# Antibody Fv design against an RNA 3'-terminal phosphate cyclase

The target is RNA 3'-terminal phosphate cyclase from Actinomycetes.

Target sequence: MRTMEDRPRLGYAPVADDRADPGEVVWAWVPYEEDASRGKDRPVLVIGREGPRLLALPLTGQDHDRDAAQEAGAGRLWTDIGSGAWDERRRPSEARVNRLLRLDREAVRRTGAQLDEAVFERVVAEVRGHYPEL

Starting Fv, numbered sequentially along each chain: VH: EVQLVQSGAEVKKPGASVKVSCKASGYTLTDFPIHWVRQAPGQGLEWIGGIYFLAGLLVYRRKFQGRVTMTADTSTSTVYMELSSLRSEDTAVYYCARTGDDHVIDVWGQGTLVTVSS VL: DVQVTQSPSSLSASVGDRVTITCRSSQSLDDDFFGDALSWYLHKPGKAPQLLIYEASYRASGVPDRFSGSGSGTDFTLTISSLQPEDFATYYCMQDKEPPYTFGQGTKVEIK

Folding the sequences together gives this model.
Amino acid sequence: MRTMEDRPRLGYAPVADDRADPGEVVWAWVPYEEDASRGKDRPVLVIGREGPRLLALPLTGQDHDRDAAQEAGAGRLWTDIGSGAWDERRRPSEARVNRLLRLDREAVRRTGAQLDEAVFERVVAEVRGHYPEL
Amino acid sequence: EVQLVQSGAEVKKPGASVKVSCKASGYTLTDFPIHWVRQAPGQGLEWIGGIYFLAGLLVYRRKFQGRVTMTADTSTSTVYMELSSLRSEDTAVYYCARTGDDHVIDVWGQGTLVTVSS
Amino acid sequence: DVQVTQSPSSLSASVGDRVTITCRSSQSLDDDFFGDALSWYLHKPGKAPQLLIYEASYRASGVPDRFSGSGSGTDFTLTISSLQPEDFATYYCMQDKEPPYTFGQGTKVEIK
């Protein structure tokens, strides 16, 4: 049974401190969806907290505008988040809105990059559509 | 500047163990994965395994499983690879390398020659 | 495991020649996040390997523009447009789509 403190909390809250906050893009280990025993370090967008853990979405630098229907048919839903310092090549990036990650807050590497608040709020609205308990 | 500096050459007898060190500088060791790769004389490059610090995960290539141990000392920014039960075919140059911000192996140590002979 | 196979295993060339090396993967190296998970390395005896190309086609920082990579899926090519004296070396492709990471057998480029 969850306490009030353990409930998921989404919201834009970047602060100038030494910890990853909602709104930031950080690097974390992302398990492969098909095989959680394997994975890769990837950029993720922090969108909230759940107790001691961060809630995050994996990102892509690939352009899914032309293949959105194919991706959706495979169960992968992406939304545009623009470009930022999280990618050396500054590729237009997308967030996977229907794959919520729960990360240990100490198992991330901060980049200093963050989303604009308006973009962040749109992303969170889409996530809530897929995770009504949030 | 990012650098990986390895310990010096070693000569070992069959059945012994060797422990190679790799000291990282110019960045925080635990921010990026570290890999070990070797090259035997006349052969190509062979990945041995890696440490994925963010995952808390050690991955070894299957042929080395049971003989290789990878560790890290974050207080000295140093990683280690230990290979036990050495055979003559383990004679090789051993490299440490890291995955960087470009998400690929981009920085290599200078290599450590390990010679296994009776 | 993903295997990668290079061709040729060796070649002889003169300074100024165009050199082409191919790499074929046993599985598609497409990645859900990055470009294709194939890198090219240059390796000389007594030196550390040097990254040339990553994500199949992006040149690493400081690498001369005579080096280019192309291909996708399972078939990849490294091209050296005009071979220079410092380019005589062994070249390796490597897949990093998933562990164990694997290298091609190498292509030794020798002076003719």
């Amino acid at each position: 049974m969850r306490t009030m403190e353990d409930r998921p909390r989404l919201g834009y809250a970047p602060v100038a401190d030494d910890r990853a906050d909602p709104g930031e893009v950080v690097w974390a280990w992302v398990p492969y969806e098909e095989d959680a025993s394997r994975g890769k370090d990837r950029p993720v967008l922090v969108i909230g907290r759940e107790g001691p853990r961060l809630l995050a979405l994996p990102l892509t630098g690939q352009d899914h505008d032309r293949d959105a229907a194919q991706e959706a048919g495979a169960g992968r839903l992406w939304t545009d988040i623009g470009s930022g310092a999280w990618d050396e090549r500054r590729r237009p990036s997308e967030a996977r809105v229907n794959r919520l990650l729960r990360l240990d807050r100490e198992a991330v590497r901060r980049t200093g990059a963050q989303l604009d608040e308006a973009v962040f709020e749109r992303v969170v609205a889409e996530v809530r559509g897929h995770y009504p308990e949030l | 500047e990012v650098q990986l500096v390895q310990s010096g050459a070693e000569v070992k007898k069959p059945g012994a163990s060797v422990k190679v060190s790799c000291k990282a500088s110019g960045y925080t060791l635990t921010d990026f994965p570290i890999h070990w790769v070797r090259q035997a004389p006349g052969q190509g490059l062979e990945w041995i395994g890696g440490i994925y610090f963010l995952a808390g995960l050690l991955v070894y290539r299957r042929k080395f499983q049971g003989r290789v141990t990878m560790t890290a000392d974050t207080s000295t920014s140093t990683v280690y690879m230990e290979l036990s039960s050495l055979r003559s075919e383990d004679t090789a140059v051993y490299y440490c390398a890291r995955t960087g911000d470009d998400h690929v192996i981009d920085v290599w140590g200078q290599g450590t020659l390990v010679t296994v002979s009776s | 495991d993903v295997q990668v196979t290079q061709s040729p295993s060796s070649l002889s060339a003169s300074v100024g020649d165009r050199v082409t090396i191919t790499c074929r993967s046993s599985q598609s190296l497409d990645d859900d996040f990055f470009g294709d998970a194939l890198s090219w390395y240059l390796h000389k005896p007594g030196k550390a390997p040097q990254l040339l190309i990553y994500e199949a086609s992006y040149r690493a920082s400081g690498v001369p523009d005579r080096f280019s990579g192309s291909g996708s899926g399972t078939d990849f090519t490294l091209t050296i447009s005009s071979l220079q004296p410092e380019d005589f070396a062994t070249y390796y492709c490597m897949q990093d789509k998933e562990p164990p990471y694997t290298f091609g057998q190498g292509t030794k480029v020798e002076i003719k």

All structures and binding effects described here are computed predictions, not measurements.

## Trial 1

Heavy-chain F32V/L57I and light-chain D32P replace residues contacting target R109, W29 and T60, respectively. The combination scores below the starting design, which remains the incumbent. Isoleucine and proline preserve their predecessors' contacts, but valine only grazes R109, and nearby light-chain backbone hydrogen bonds rearrange. Either change could explain the loss.

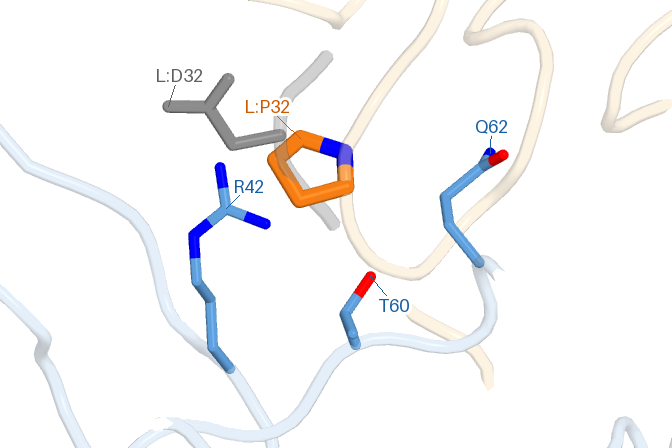
Light-chain D32P near target R42, T60 and Q62, with the old side chain gray, the new one orange and target residues blue. Throughout, dashed lines are the polar contacts of just the one model drawn; the text counts only contacts that most of the models share.

## Trial 2

Heavy-chain Y52F/L54R alters a tyrosine resting on target W29 and a leucine against target W27 and V108. The pair scores far below the incumbent. No reliable binding geometry emerges, so contacts cannot explain this, though arginine may suit the leucine's nonpolar surroundings poorly.

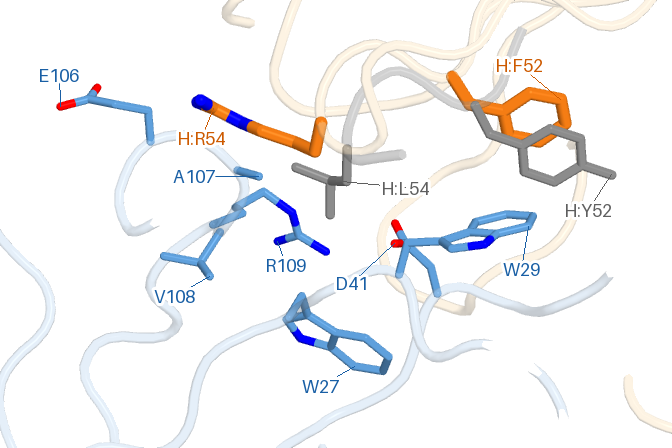
Heavy-chain Y52F/L54R near target W27, W29, D41 and V108.

## Trial 3

Heavy-chain F32Y/P33S changes the ring against target R109 and a proline that skims target D41. The score is essentially unchanged, and the incumbent stays. Tyrosine maintains the R109 packing, while serine makes no lasting contact, suggesting that the proline contributes little directly.

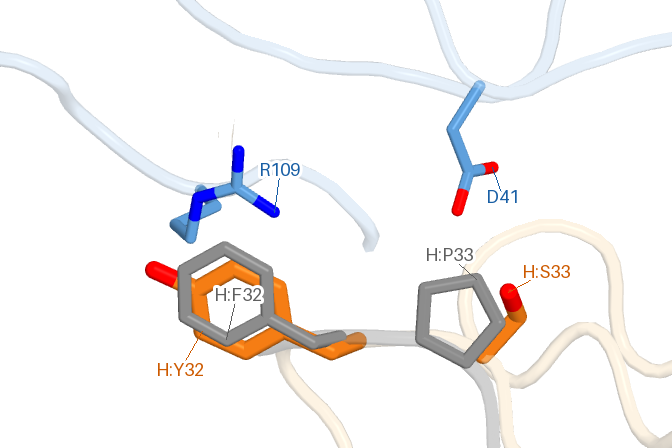
Heavy-chain F32Y/P33S with target D41 and R109.

## Trial 4

Heavy-chain D31K accompanies light-chain F33S. The aspartate contacts target R109, and the phenylalanine lies against target P43, L59 and T60. Together they are predicted to destabilize the complex greatly, and the antibody cannot be placed with confidence. Charge repulsion from R109 and lost hydrophobic packing are both plausible causes.

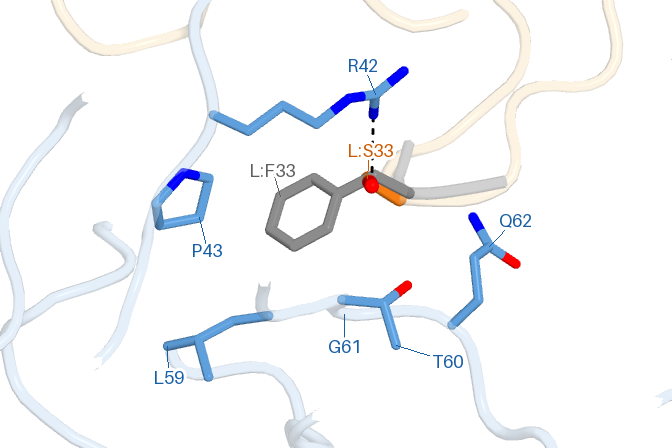
Light-chain F33S beside target P43, L59 and T60.

## Trial 5

Heavy-chain D101P removes an aspartate that forms a salt bridge with target R109 but also sits near the like-charged target E88. The mutant scores below the incumbent. Proline merely brushes E88, so losing the bridge, or constraining CDR-H3, probably outweighs any relief from repulsion.

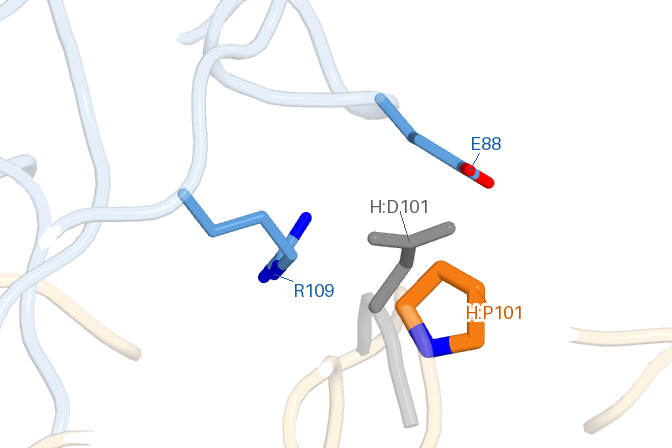
Heavy-chain D101P with target E88 and R109.

## Trial 6

Light-chain E55W/E98A replaces one glutamate paired with target R89 and R91, and another that pairs with target R38 and touches target Y32. The result falls far below the incumbent. There is no dependable model of the complex, but lost charge pairing is a likely contributor.

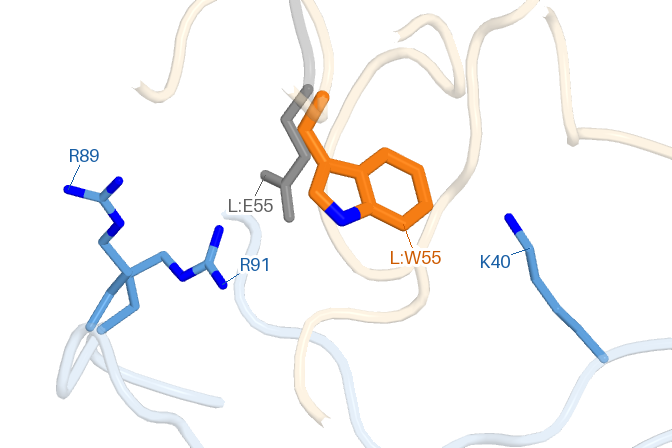
Light-chain E55W near target K40, R89 and R91.

## Trial 7

Light-chain E98D shortens the acidic side chain contacting target R38 and Y32. It is predicted to stabilize the complex and joins the incumbent. Aspartate keeps the R38 salt bridge while giving up the Y32 packing. The shorter side chain may sacrifice less flexibility on pairing, although the contacts alone do not explain the gain.

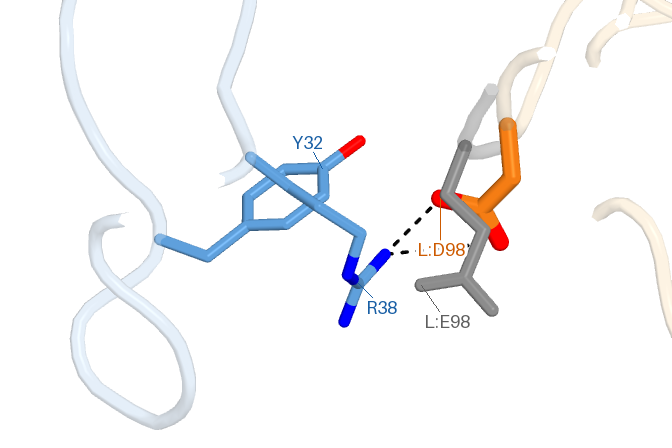
Light-chain E98D with target Y32 and R38.

## Trial 8

Heavy-chain Y52N comes with light-chain F33L. The tyrosine rests on target W29, while the phenylalanine now touches target P43, L59, T60, G61 and D87. This design scores above the incumbent, and both mutations carry forward.

Asparagine retains the W29 contact and adds a hydrogen bond to target D41. Leucine settles against target R42, T60 and W78, with backbone hydrogen bonds to T60 and G61. The new polar bond, the repacked CDR-L1 or both may be responsible.

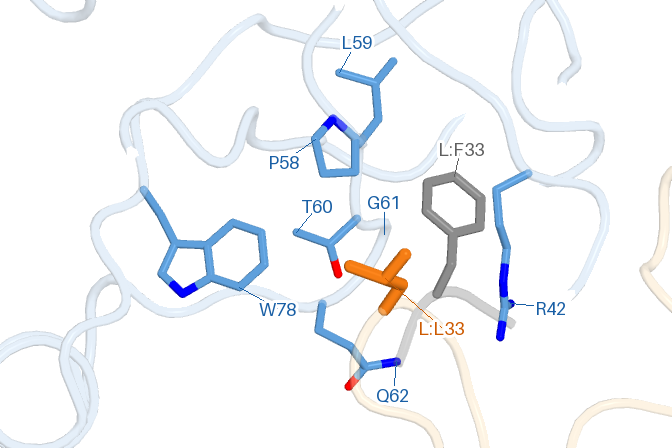
Light-chain F33L among target R42, T60, G61 and W78.

## Trial 9

Heavy-chain L57V/D102R/H103I changes a leucine on target W29, an aspartate near target E88 and a histidine against target W27 and R42. A large destabilization is predicted. Arginine gains a salt bridge to E88, but valine loses W29, and isoleucine retains only W27. The lost packing may outweigh the new bridge, or arginine itself may fit poorly.

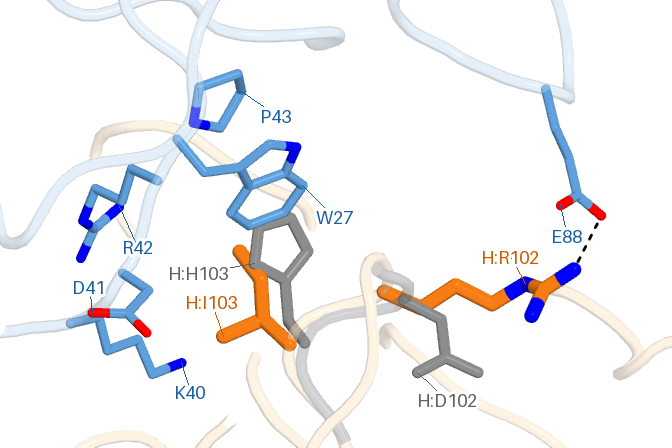
Heavy-chain D102R/H103I near target W27, R42 and E88.

## Trial 10

Heavy-chain D102S, on its own, removes the negative charge beside target E88. It scores below the incumbent. Serine hardly reaches E88, heavy-chain D101 loses its packing with target W27, and light-chain F34 loses target T60. Despite the apparent repulsion, the aspartate may help position the surrounding loops.

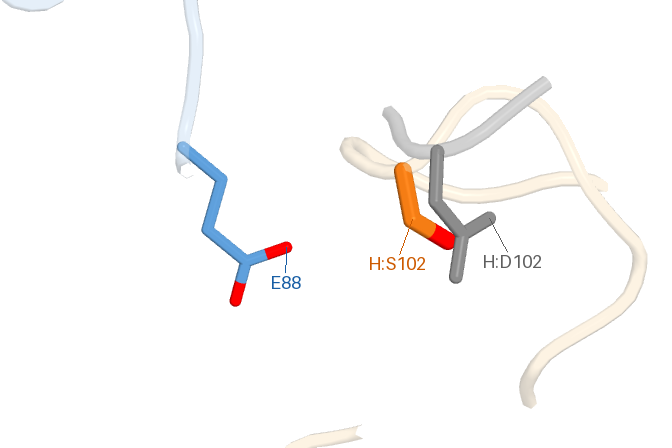
Heavy-chain D102S beside target E88.

## Trial 11

Heavy-chain D101P returns in a background where the aspartate both bridges to target R109 and leans on target W27. Here it is predicted to destabilize the complex severely. Proline trades both contacts for packing against target E88. Having W27 to lose as well may explain the larger penalty than in trial 5.

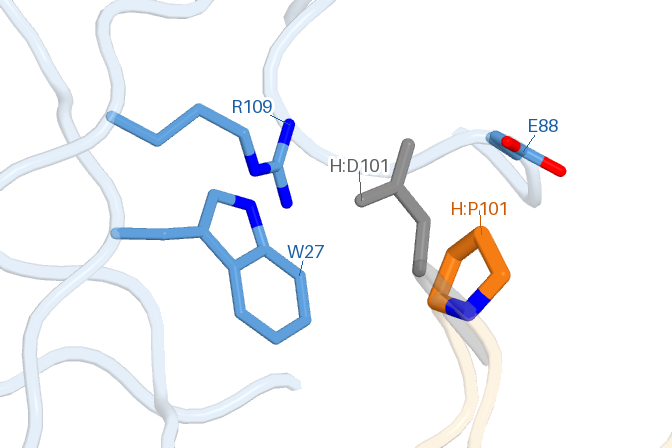
Heavy-chain D101P with target W27, E88 and R109.

## Trial 12

Heavy-chain D102S is combined with light-chain A37D/K97R. The original aspartate lies near target E88, the alanine scarcely reaches target K40, and the lysine makes a backbone hydrogen bond to target Y32. The combination is predicted to stabilize the complex, and all three mutations enter the incumbent.

Light-chain D37 forms a salt bridge with K40. Light-chain R97 keeps the hydrogen bond and adds packing against Y32, despite approaching the positive target residues R38 and R42. Since D102S alone is unfavorable, the gain probably comes from one or both light-chain mutations.

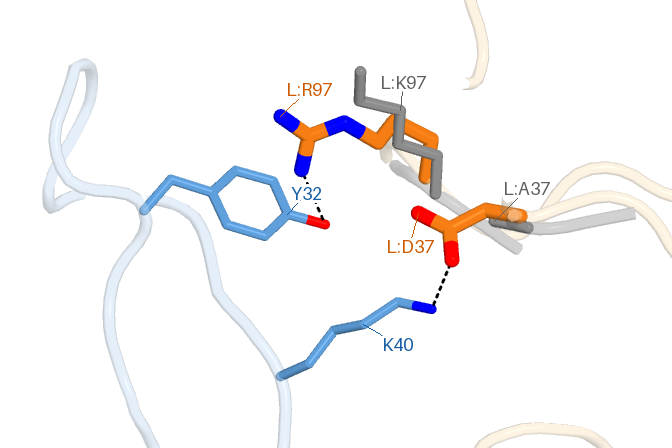
Light-chain A37D/K97R with target Y32 and K40.

## Trial 13

Light-chain E55W, now alone, replaces the glutamate paired with target R91. The variant scores far below the incumbent. Tryptophan lies against target R89 and R91, while light-chain F34 loses its contacts with target T60, G61 and Q62. Aromatic packing appears a poor substitute for the salt bridge, and the added bulk may disturb CDR-L1.

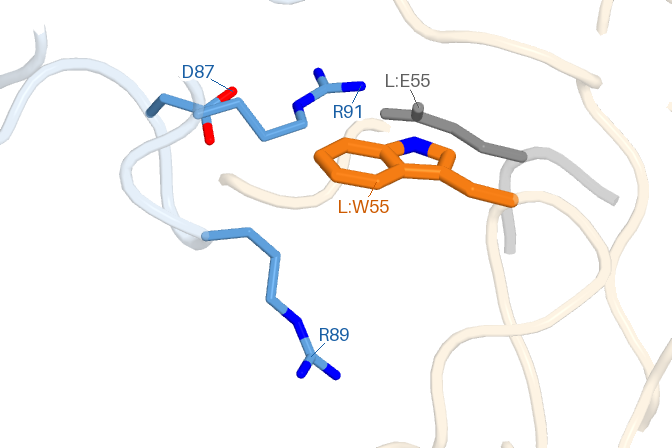
Light-chain E55W near target D87, R89 and R91.

## Trial 14

Heavy-chain L54Y and light-chain L33I replace one leucine touching target D41, A107 and V108 and another touching target R42, T60 and W78. The design scores level with the incumbent and is not adopted. Tyrosine adds a hydrogen bond to D41 and reaches target R109. Isoleucine keeps the backbone bonds but shifts its packing to target K40 and R42, and light-chain D31 loses its R42 salt bridge. Gains and losses may cancel.

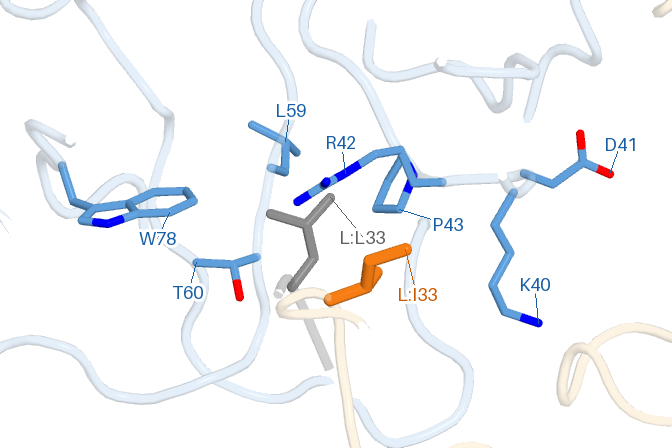
Light-chain L33I among target K40, R42, T60 and W78.

## Trial 15

The heavy-chain reversion N52Y accompanies light-chain D31Q/L33M. The asparagine hydrogen-bonds to target D41, the aspartate pairs with target R42, and the leucine contacts target R42, T60 and W78. These mutations are predicted to destabilize the complex strongly. The D41 bond and R42 bridge disappear, and methionine packs only against R42. Any of these losses could contribute.

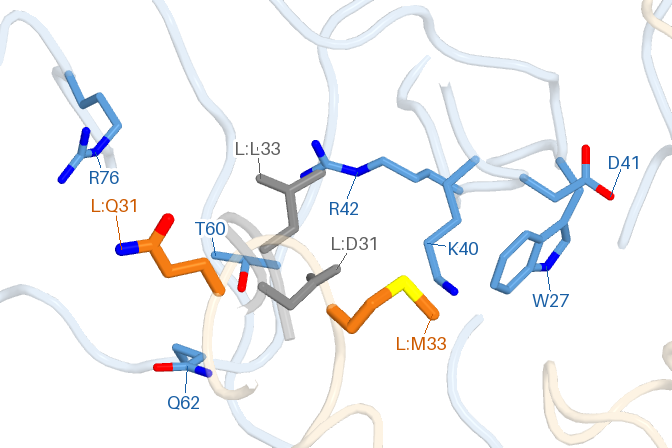
Light-chain D31Q/L33M near target R42, T60 and Q62.

## Trial 16

Light-chain D31F/L33F puts aromatic rings in place of the aspartate paired with target R42 and the leucine against target R42, T60 and W78. The pair scores below the incumbent. Light-chain F31 only grazes R42, while F33 keeps its backbone bonds without packing against T60 or W78. As in trial 15, the lost bridge and reduced packing are likely causes that cannot be separated.

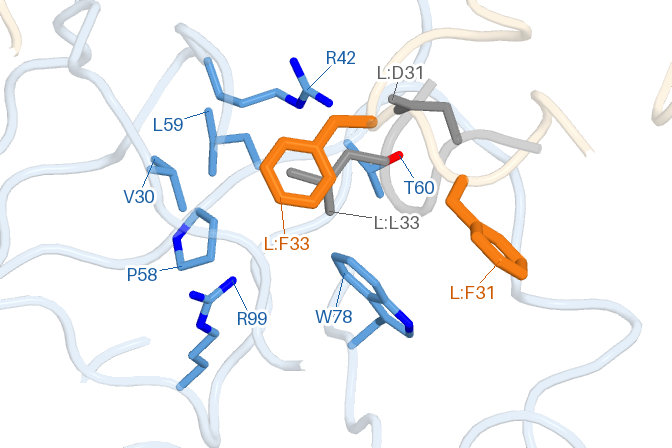
Light-chain D31F/L33F near target R42, T60 and W78.

## Trial 17

Heavy-chain F32Y adds a hydroxyl to the ring against target R109. Predicted stability is about the same, so the incumbent stands. Tyrosine keeps the packing and adds a hydrogen bond to R109, which may only repay the cost of displacing water.

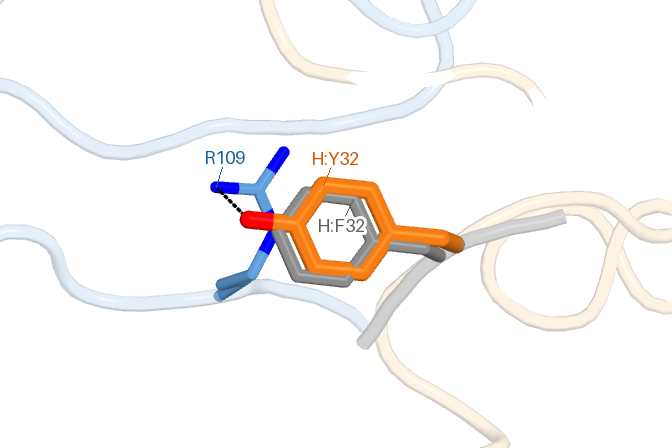
Heavy-chain F32Y beside target R109.

## The final design and what the predictions favor

The best design comes from trial 12 and scores far above the start, with a confidently predicted interface. It carries heavy-chain Y52N/D102S and light-chain F33L/A37D/K97R/E98D.

Final sequence: VH: EVQLVQSGAEVKKPGASVKVSCKASGYTLTDFPIHWVRQAPGQGLEWIGGINFLAGLLVYRRKFQGRVTMTADTSTSTVYMELSSLRSEDTAVYYCARTGDSHVIDVWGQGTLVTVSS VL: DVQVTQSPSSLSASVGDRVTITCRSSQSLDDDLFGDDLSWYLHKPGKAPQLLIYEASYRASGVPDRFSGSGSGTDFTLTISSLQPEDFATYYCMQDRDPPYTFGQGTKVEIK

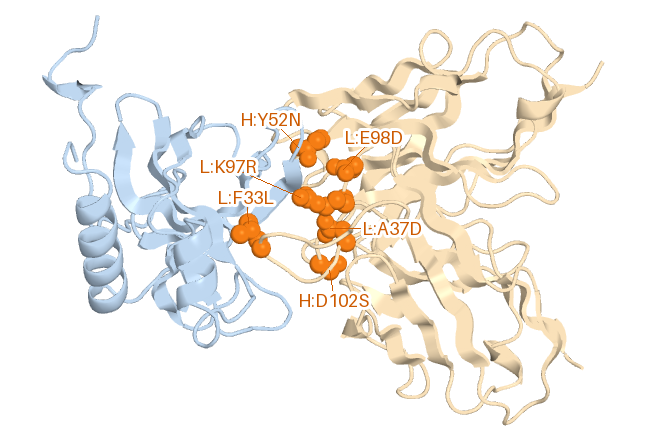
The whole final complex, with the target pale blue, the binder pale orange and side chains that differ from the start as orange spheres.

The predictions favor acidic side chains facing the target's basic residues. Light-chain D31 pairs with target R42, light-chain D37 and D96 with target K40, light-chain E55 with target R91, and heavy-chain D101 with target R109. Opposite target R38, aspartate is preferred to glutamate at light-chain 98. Single mutations directly support the choices at light-chain 55 and 98 and heavy-chain 101.

Around these charges, the favored design has leucine at light-chain 33 against target T60 and W78, and arginine at light-chain 97 against target Y32. On the heavy chain, it has a small hydrogen-bond donor at 52 for target D41, leucine at 57 on target W29, and histidine at 103 on target W27. The evidence for these comes from combined mutations. Either phenylalanine or tyrosine serves at heavy-chain 32.

The predictions argue against exchanging salt-bridging acids for proline or bulky aromatics. More tentatively, they disfavor serine at light-chain 33 and positive charge at heavy-chain 31 or 54. An added hydrogen bond or a removed like-charge pair does not by itself ensure better predicted binding.